# Editing a nanobody against a Pseudomonas ATP cone protein

The target is an ATP cone domain-containing protein from Pseudomonas syringae group genomosp. 7.

Target sequence: FERVQLRELMVIKKTGRKVPFNRDKLVRSFEVALRKRPVERDRIERAVSGIVRRLESSGETEISCEQIGLQVLEAMKSLDDVGFVRYAS

Starting nanobody sequence, numbered sequentially rather than by an antibody scheme: EVQLVESGGGVVQPGGSLRLSCAASGSTFSESTLAWYRQAPGKQRELVALITADRFTFSADSVKGRFTISRVNAKDTVYLQMNSLRPEDTALYYCYMYYQKGDEGSDYWGQGTLVTVSS

Computed backbone of the complex, before any changes:
Amino acid sequence: FERVQLRELMVIKKTGRKVPFNRDKLVRSFEVALRKRPVERDRIERAVSGIVRRLESSGETEISCEQIGLQVLEAMKSLDDVGFVRYAS
Amino acid sequence: EVQLVESGGGVVQPGGSLRLSCAASGSTFSESTLAWYRQAPGKQRELVALITADRFTFSADSVKGRFTISRVNAKDTVYLQMNSLRPEDTALYYCYMYYQKGDEGSDYWGQGTLVTVSS
């Protein structure tokens, strides 16, 4: 069975350090902000997949944690505007 | 335990200004994100503006350039300065506070203050 190989993406922390992108941490961010909100898990997964696709199609191998945060904020606004405020925190 | 009390609502003519206040009690205000939401009759509640603990701000496109959110941590109070008011700004305005510690978050809502913009 062949698996689609994901492009390795590095995240630039505020300190300048680089760490590998972690999809599970992204999912966790949505879950925390959307706790007790009426947003289905499938919508969260689709939003995360959309962010990943946009990041991969940018052609960049490195992205700042702030740029990832902006992508999450944009997706969260369409999902739930209370989750949006929670994430901006 | 945390209580949010809004004030400053009222009736104003189009083009007028109002300043909303929201005072928090028993809170971790300085570490929290504050926001204003509004709900017009027959419509869903919508985010108007937010301000984070480190003072990052966001405003909805419908109010950008007209409404300004601010906070005074020494008074545990968040404000919404509303300028150039329009009839469509008529709504019940709610204060919201979100405090996160680790993976735990607490959210608090005020009871709302009514703003009426009538021609």

All structures and binding outcomes here are computer predictions, not measurements.

## The CDR loops and the target's C-terminal end

Problem 1. Would the binder edits T33Q in CDR1 and D103G and D107E in CDR3 be worth keeping?

Solution. No, predicted binding declines, and the starting design remains the baseline, the best design so far. There, T33 hydrogen-bonds to target S89, while D103 and D107 form salt bridges with target R28 and R86 respectively. The variant cannot be placed reliably, and no single edit can be blamed.

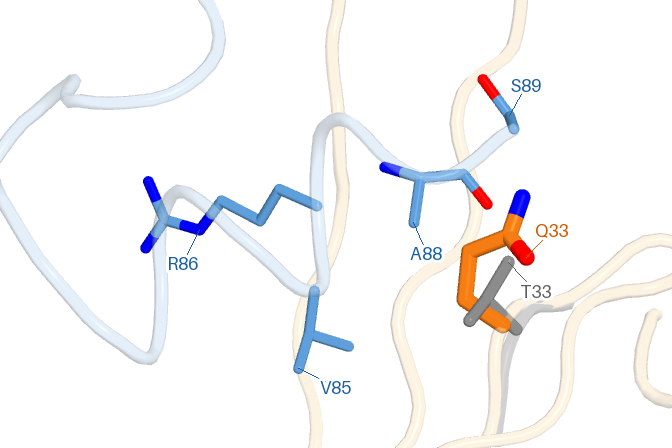
T33Q near target V85 to S89, with the old side chain gray, the new one orange and target residues blue. The close-ups each come from a single predicted structure, whose polar contacts are dashed; some don't hold up in repeat predictions, and the text doesn't count them.

Problem 2. Does T33R alone favor binding or disfavor it?

Solution. The prediction favors it, and it joins the baseline. Arginine trades the bond to target S89 for packing and hydrogen bonds along the backbone of target V85, R86 and A88, whose carbonyls probably welcome a donor as the helix ends. Elsewhere, binder T52, Y96 and D103 gain contacts, while E104 loses its salt bridge to target R35.

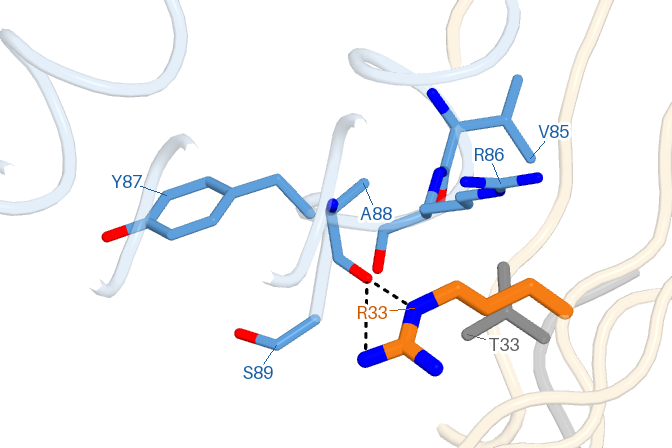
T33R beside target V85 to S89.

Problem 3. Are T52S in CDR2 and D103E likely to reinforce the interaction?

Solution. Yes, it is predicted to strengthen, and both edits carry forward. The smaller S52 still touches target S89 but leaves A88. In the baseline D103 only rests against target V32; the longer glutamate adds a salt bridge to target R28 and a backbone hydrogen bond to R35. Reach may help, though neither edit is tested alone.

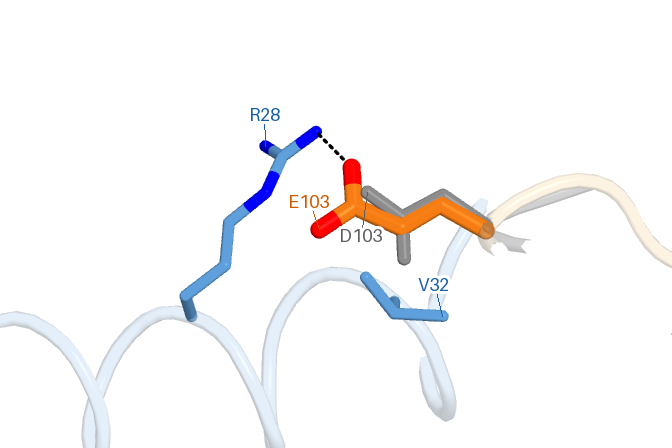
D103E with target R28 and V32.

## Along the target helix from D81 to R86

Problem 4. Do A35I in CDR1 and Y96V and D107L in CDR3 make the association less stable?

Solution. Yes, far less stable in the model, so the baseline stays. Binder A35 touches target V85, Y96 covers target V82 and V85, and D107 pairs with target R86. No dependable pose emerges, but crowding at 35, lost aromatic surface and lost charge are all plausible causes.

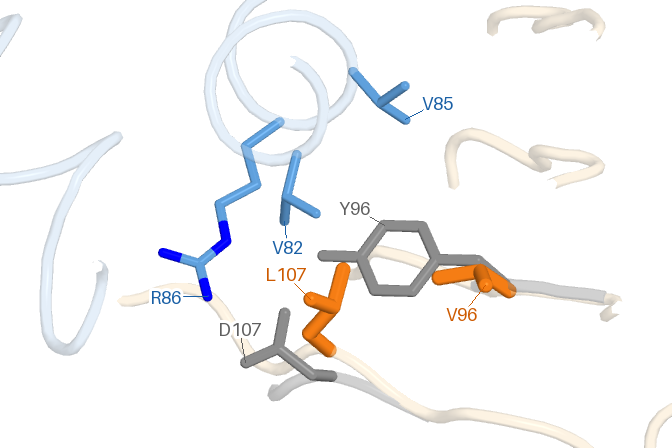
Y96V and D107L laid onto the earlier pose, with target V82, V85 and R86.

Problem 5. Is F58H in CDR2, with Y98R and D107E in CDR3, a neutral change?

Solution. No, it is predicted to be very detrimental and is dropped. Baseline F58 lies against target K77 and F84, while Y98 and D107 engage target R86. The variant's placement is uncertain; histidine is less hydrophobic than phenylalanine, and arginine might repel target R86.

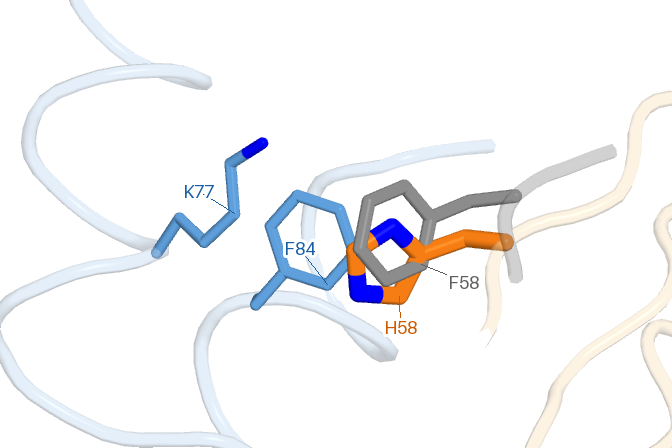
F58H with target K77 and F84.

Problem 6. If F56H and F58I in CDR2 were adopted with Y96E, would they be worth keeping?

Solution. No, computed binding falls sharply, leaving no trustworthy pose. These edits replace binder rings that cover target A88 and S89 (F56), K77 and F84 (F58), and V82 and V85 (Y96). A charge against the valines could be especially costly, but its share is unknown.

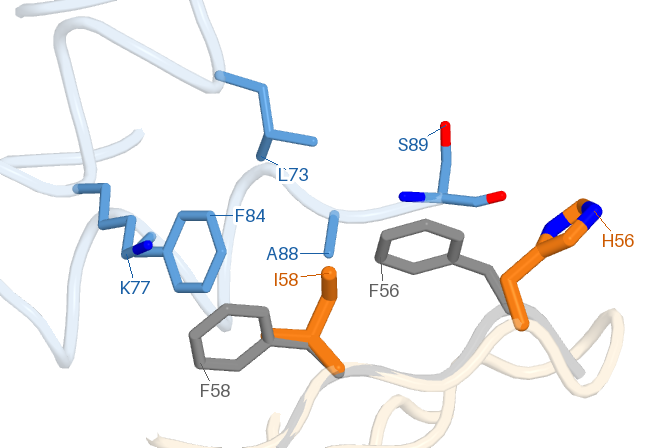
F58I and F56H laid onto the earlier pose, with target L73, K77, F84, A88 and S89.

Problem 7. Do S52G and Y98D favor binding or disfavor it?

Solution. They strongly disfavor it in the prediction and are discarded. Glycine removes the side chain touching target S89, and aspartate removes the ring lying against target R86. The new contacts are unresolved, but an opposite charge may be a poor substitute for that packing.

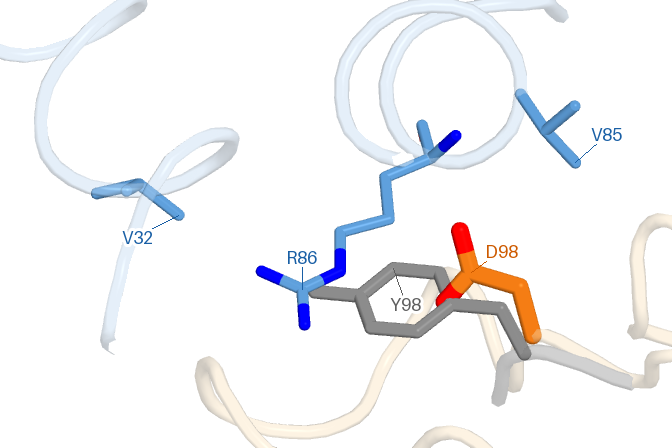
Y98D laid onto the earlier pose, with target V32, V85 and R86.

## Around target R86, A88 and S89

Problem 8. Is R33F likely to reinforce the interaction?

Solution. No, it is expected to undermine it severely, so R33 stays. Although the variant finds no convincing pose, a phenylalanine side chain cannot replace arginine's hydrogen bonds to the backbone of target R86 and A88. Its rigid bulk may also fit poorly.

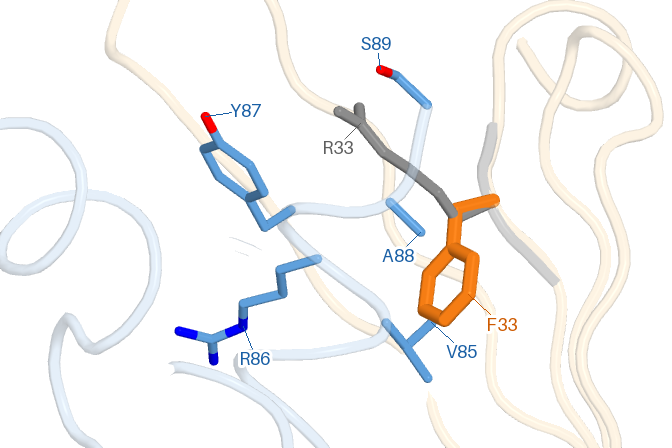
R33F laid onto the earlier pose, with target V85 to S89.

Problem 9. Do R33N, D54S in CDR2 and the reversion E103D make the association less stable?

Solution. No, the modelled association becomes more stable, giving a new baseline. N33 hydrogen-bonds to the backbone of target V85, R86 and A88, so these bonds need no positive charge. Where D54 only grazes target S89, serine bonds to its backbone. D103 keeps the links to target R28 and R35 but leaves V32, and binder R45 no longer sits near the like-charged target R37. The credit belongs to the set.

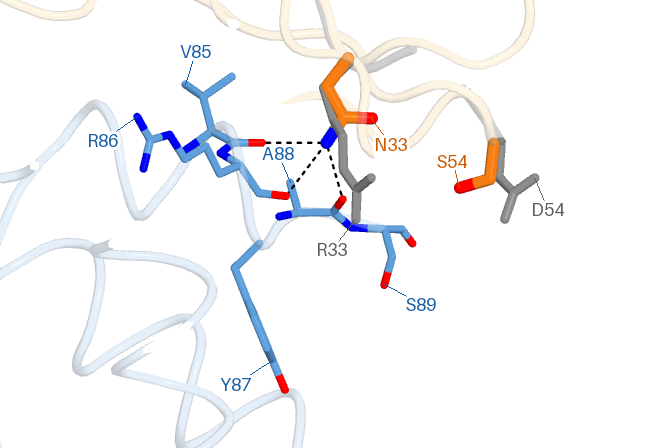
R33N and D54S with target V85 to S89.

Problem 10. Is Y98R alone neutral for binding?

Solution. No, it is predicted to be detrimental, and tyrosine stays. Arginine still lies against target R86 but brings positive charges together. Repulsion probably replaces a favorable meeting of an aromatic ring and a cation.

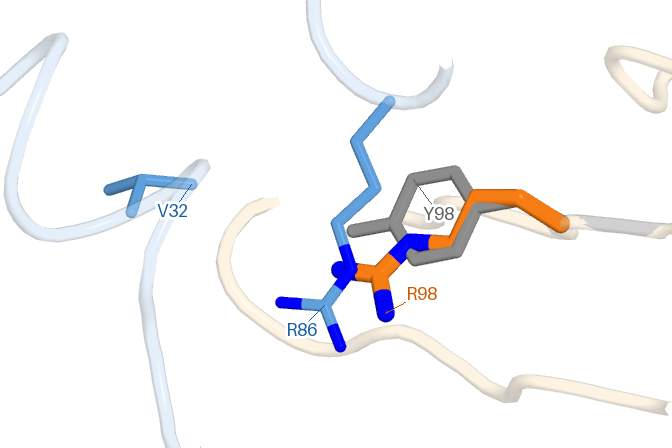
Y98R with target V32 and R86.

Problem 11. Would Y96F be worth keeping?

Solution. Not especially; predicted binding barely changes, and the baseline stands. Phenylalanine covers target V82 and V85 as tyrosine does, suggesting that the ring matters more than the hydroxyl. Binder R45 approaches target R37 again, without an evident net cost.

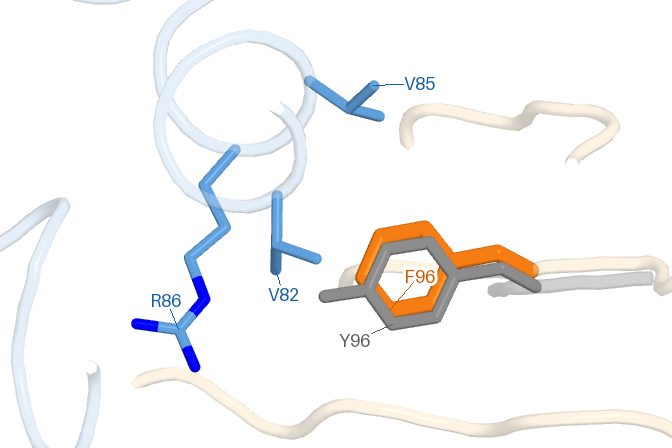
Y96F with target V82, V85 and R86.

Problem 12. Does F56W favor binding or disfavor it?

Solution. Neither, the prediction suggests, so F56 remains. Tryptophan keeps the packing against target L73 and A88 but loses S89. The site seems to accommodate a larger ring without rewarding it.

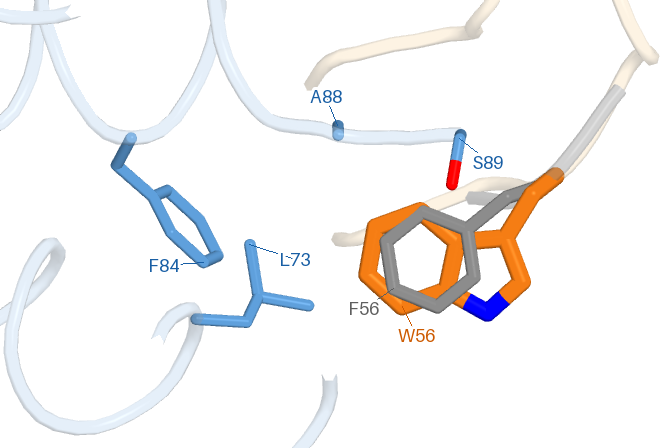
F56W with target L73, F84, A88 and S89.

## The binder's CDR2 and CDR3 surfaces

Problem 13. Are Y96N and D103Y likely to reinforce the interaction?

Solution. No, they greatly undermine it in the model and are rejected. Asparagine removes the ring over target V82 and V85, and tyrosine removes the charge paired with target R28. Without a reliable pose or separate tests, these losses cannot be weighed against each other.

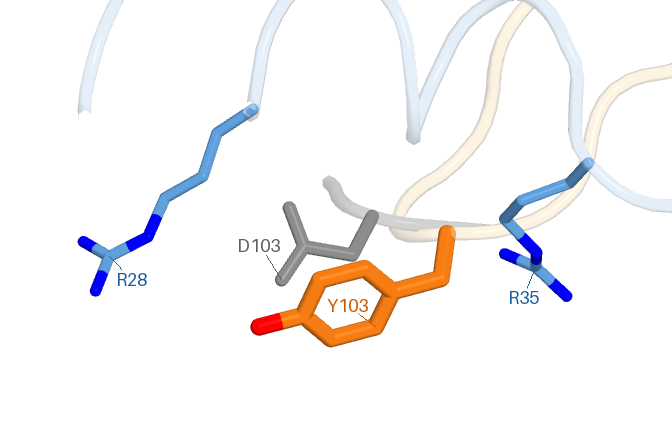
D103Y with target R28 and R35.

Problem 14. Do S52I and Y98F make the association less stable?

Solution. Yes, predicted stability drops steeply, and neither is kept. Position 52 still touches target A88 and S89, and 98 still touches target R86. However, binder L50 and F56 lose target A88, and S54 loses its bond to target S89. Bulky isoleucine may push its neighbors away, though the missing hydroxyl at 98 could also matter.

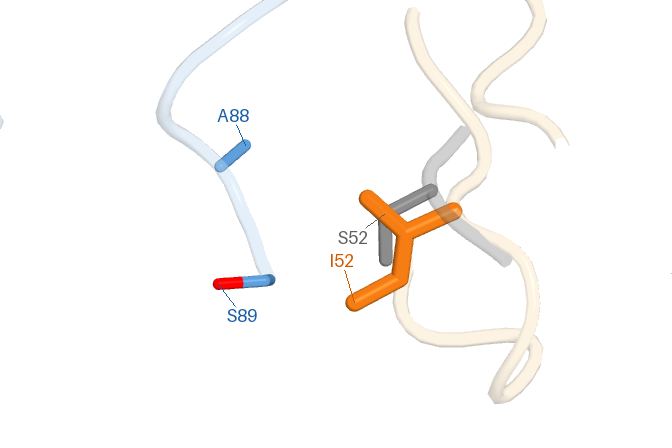
S52I with target A88 and S89.

Problem 15. Is L50E in CDR2 a neutral change?

Solution. No, it is computed to be highly detrimental, so leucine stays. L50 nestles against target F84, V85 and A88, whereas the variant has no credible placement. Burying a carboxylate in this hydrophobic patch probably strips away its water without offering a partner.

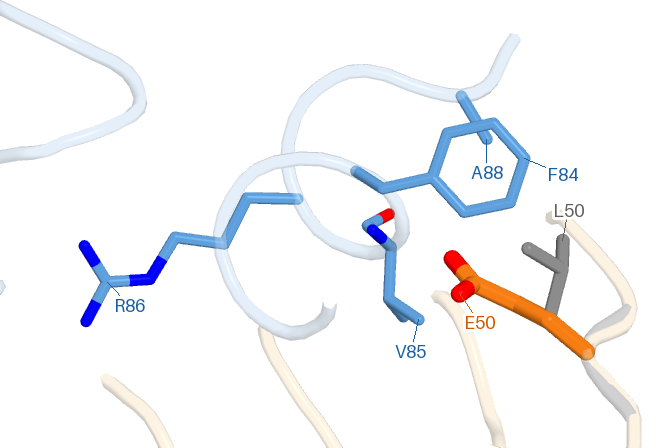
L50E laid onto the earlier pose, with target F84, V85, R86 and A88.

Problem 16. If Y96F and D103N were adopted together, would they be worth keeping?

Solution. Not especially; expected binding hardly moves, and the baseline holds. F96 again covers target V82 and V85. N103 loses the salt bridge to target R28 but retains the backbone hydrogen bond to R35. Since Y96F alone changes little, that salt bridge appears dispensable here.

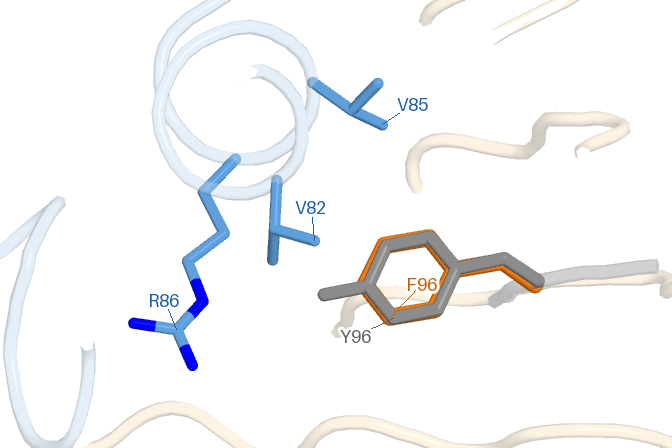
Y96F with target V82, V85 and R86.

Problem 17. Do S54E, F58L and D103L favor binding or disfavor it?

Solution. They are predicted to disfavor it and are set aside. E54 merely brushes target S89, losing serine's hydrogen bond, and L58 keeps target F84 but loses K77. L103 gives up the salt bridge to target R28 while still bonding to R35. Step 16 points suspicion toward the CDR2 edits, although leucine at 103 may carry its own cost.

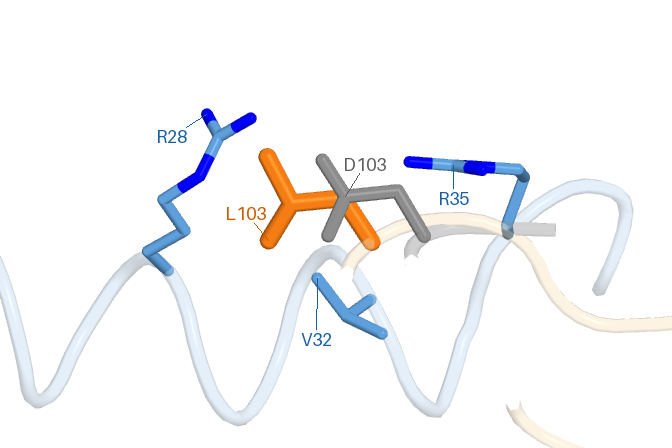
D103L with target R28, V32 and R35.

Problem 18. Is the interaction likely to be reinforced by S54G, Y96F and Y98D?

Solution. No, it is much weaker in the prediction, and the baseline stays. The edits remove the serine that bonds to target S89 and the ring against target R86, and the new pose is indeterminate. Y96F is tolerated alone, while Y98D also features in step 7, making it a suspect without isolating it.

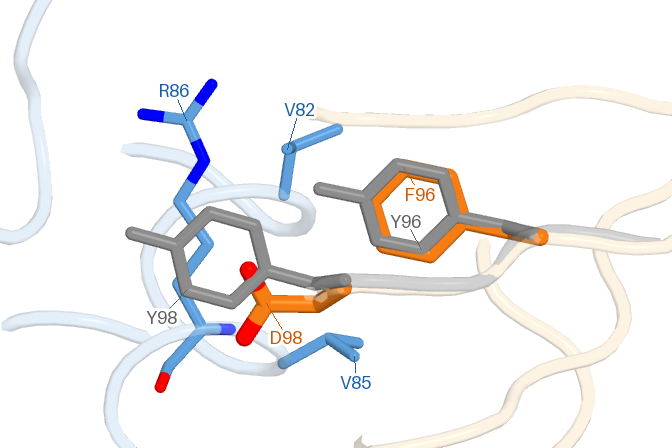
Y96F and Y98D laid onto the earlier pose, with target V82, V85 and R86.

## The binder's CDR1 loop

Problem 19. Does T28I make the association less stable?

Solution. No, modelled stability is about the same, and the edit is not carried forward. Neither threonine nor isoleucine at binder position 28 makes lasting contact with the target, which probably explains the indifference.

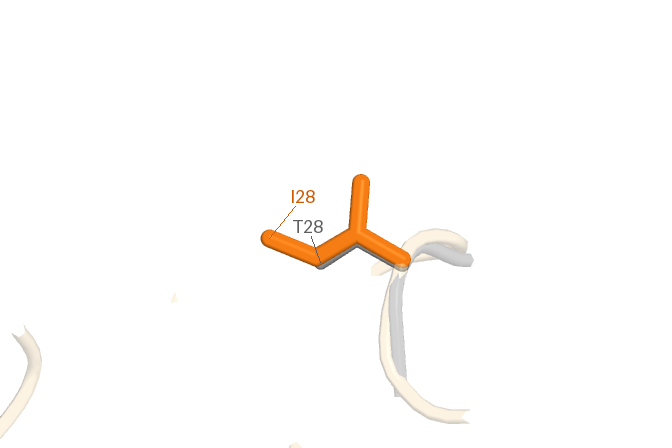
T28I, with no target residue close enough to be drawn.

## What this target wants from a binder

The best design overall comes from step 9 and differs from the start by T33N, T52S and D54S. Its predicted binding is far better than the starting design's, with moderate confidence in the modelled interface.

Final sequence: EVQLVESGGGVVQPGGSLRLSCAASGSTFSESNLAWYRQAPGKQRELVALISASRFTFSADSVKGRFTISRVNAKDTVYLQMNSLRPEDTALYYCYMYYQKGDEGSDYWGQGTLVTVSS

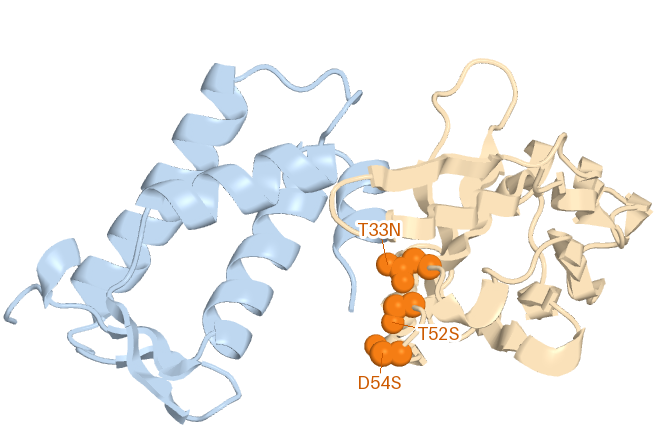
The final complex, with the target pale blue, the binder pale orange and side chains that differ from the start as orange spheres.

The predictions favor a hydrophobic cover over target V82, F84 and V85, with leucine at binder position 50, tyrosine or phenylalanine at 96, and probably phenylalanine at 58. Binder A35 and framework Y37, L47 and W109 complete it, though those framework residues go untested.

At the target's C-terminal end, they favor compact hydrogen-bond donors, binder N33 and S54, alongside a small S52 and an aromatic ring at 56. Arginine also serves at 33. Target R86 appears best met by binder Y98 and D107, although 107 is never edited alone. At binder 103, asparagine seems to serve about as well as aspartate.

The predictions argue most directly against glutamate at binder 50, phenylalanine at 33 and arginine at 98. Combined edits also caution against bulk at 52 and against losing the rings at 58, 96 or 98.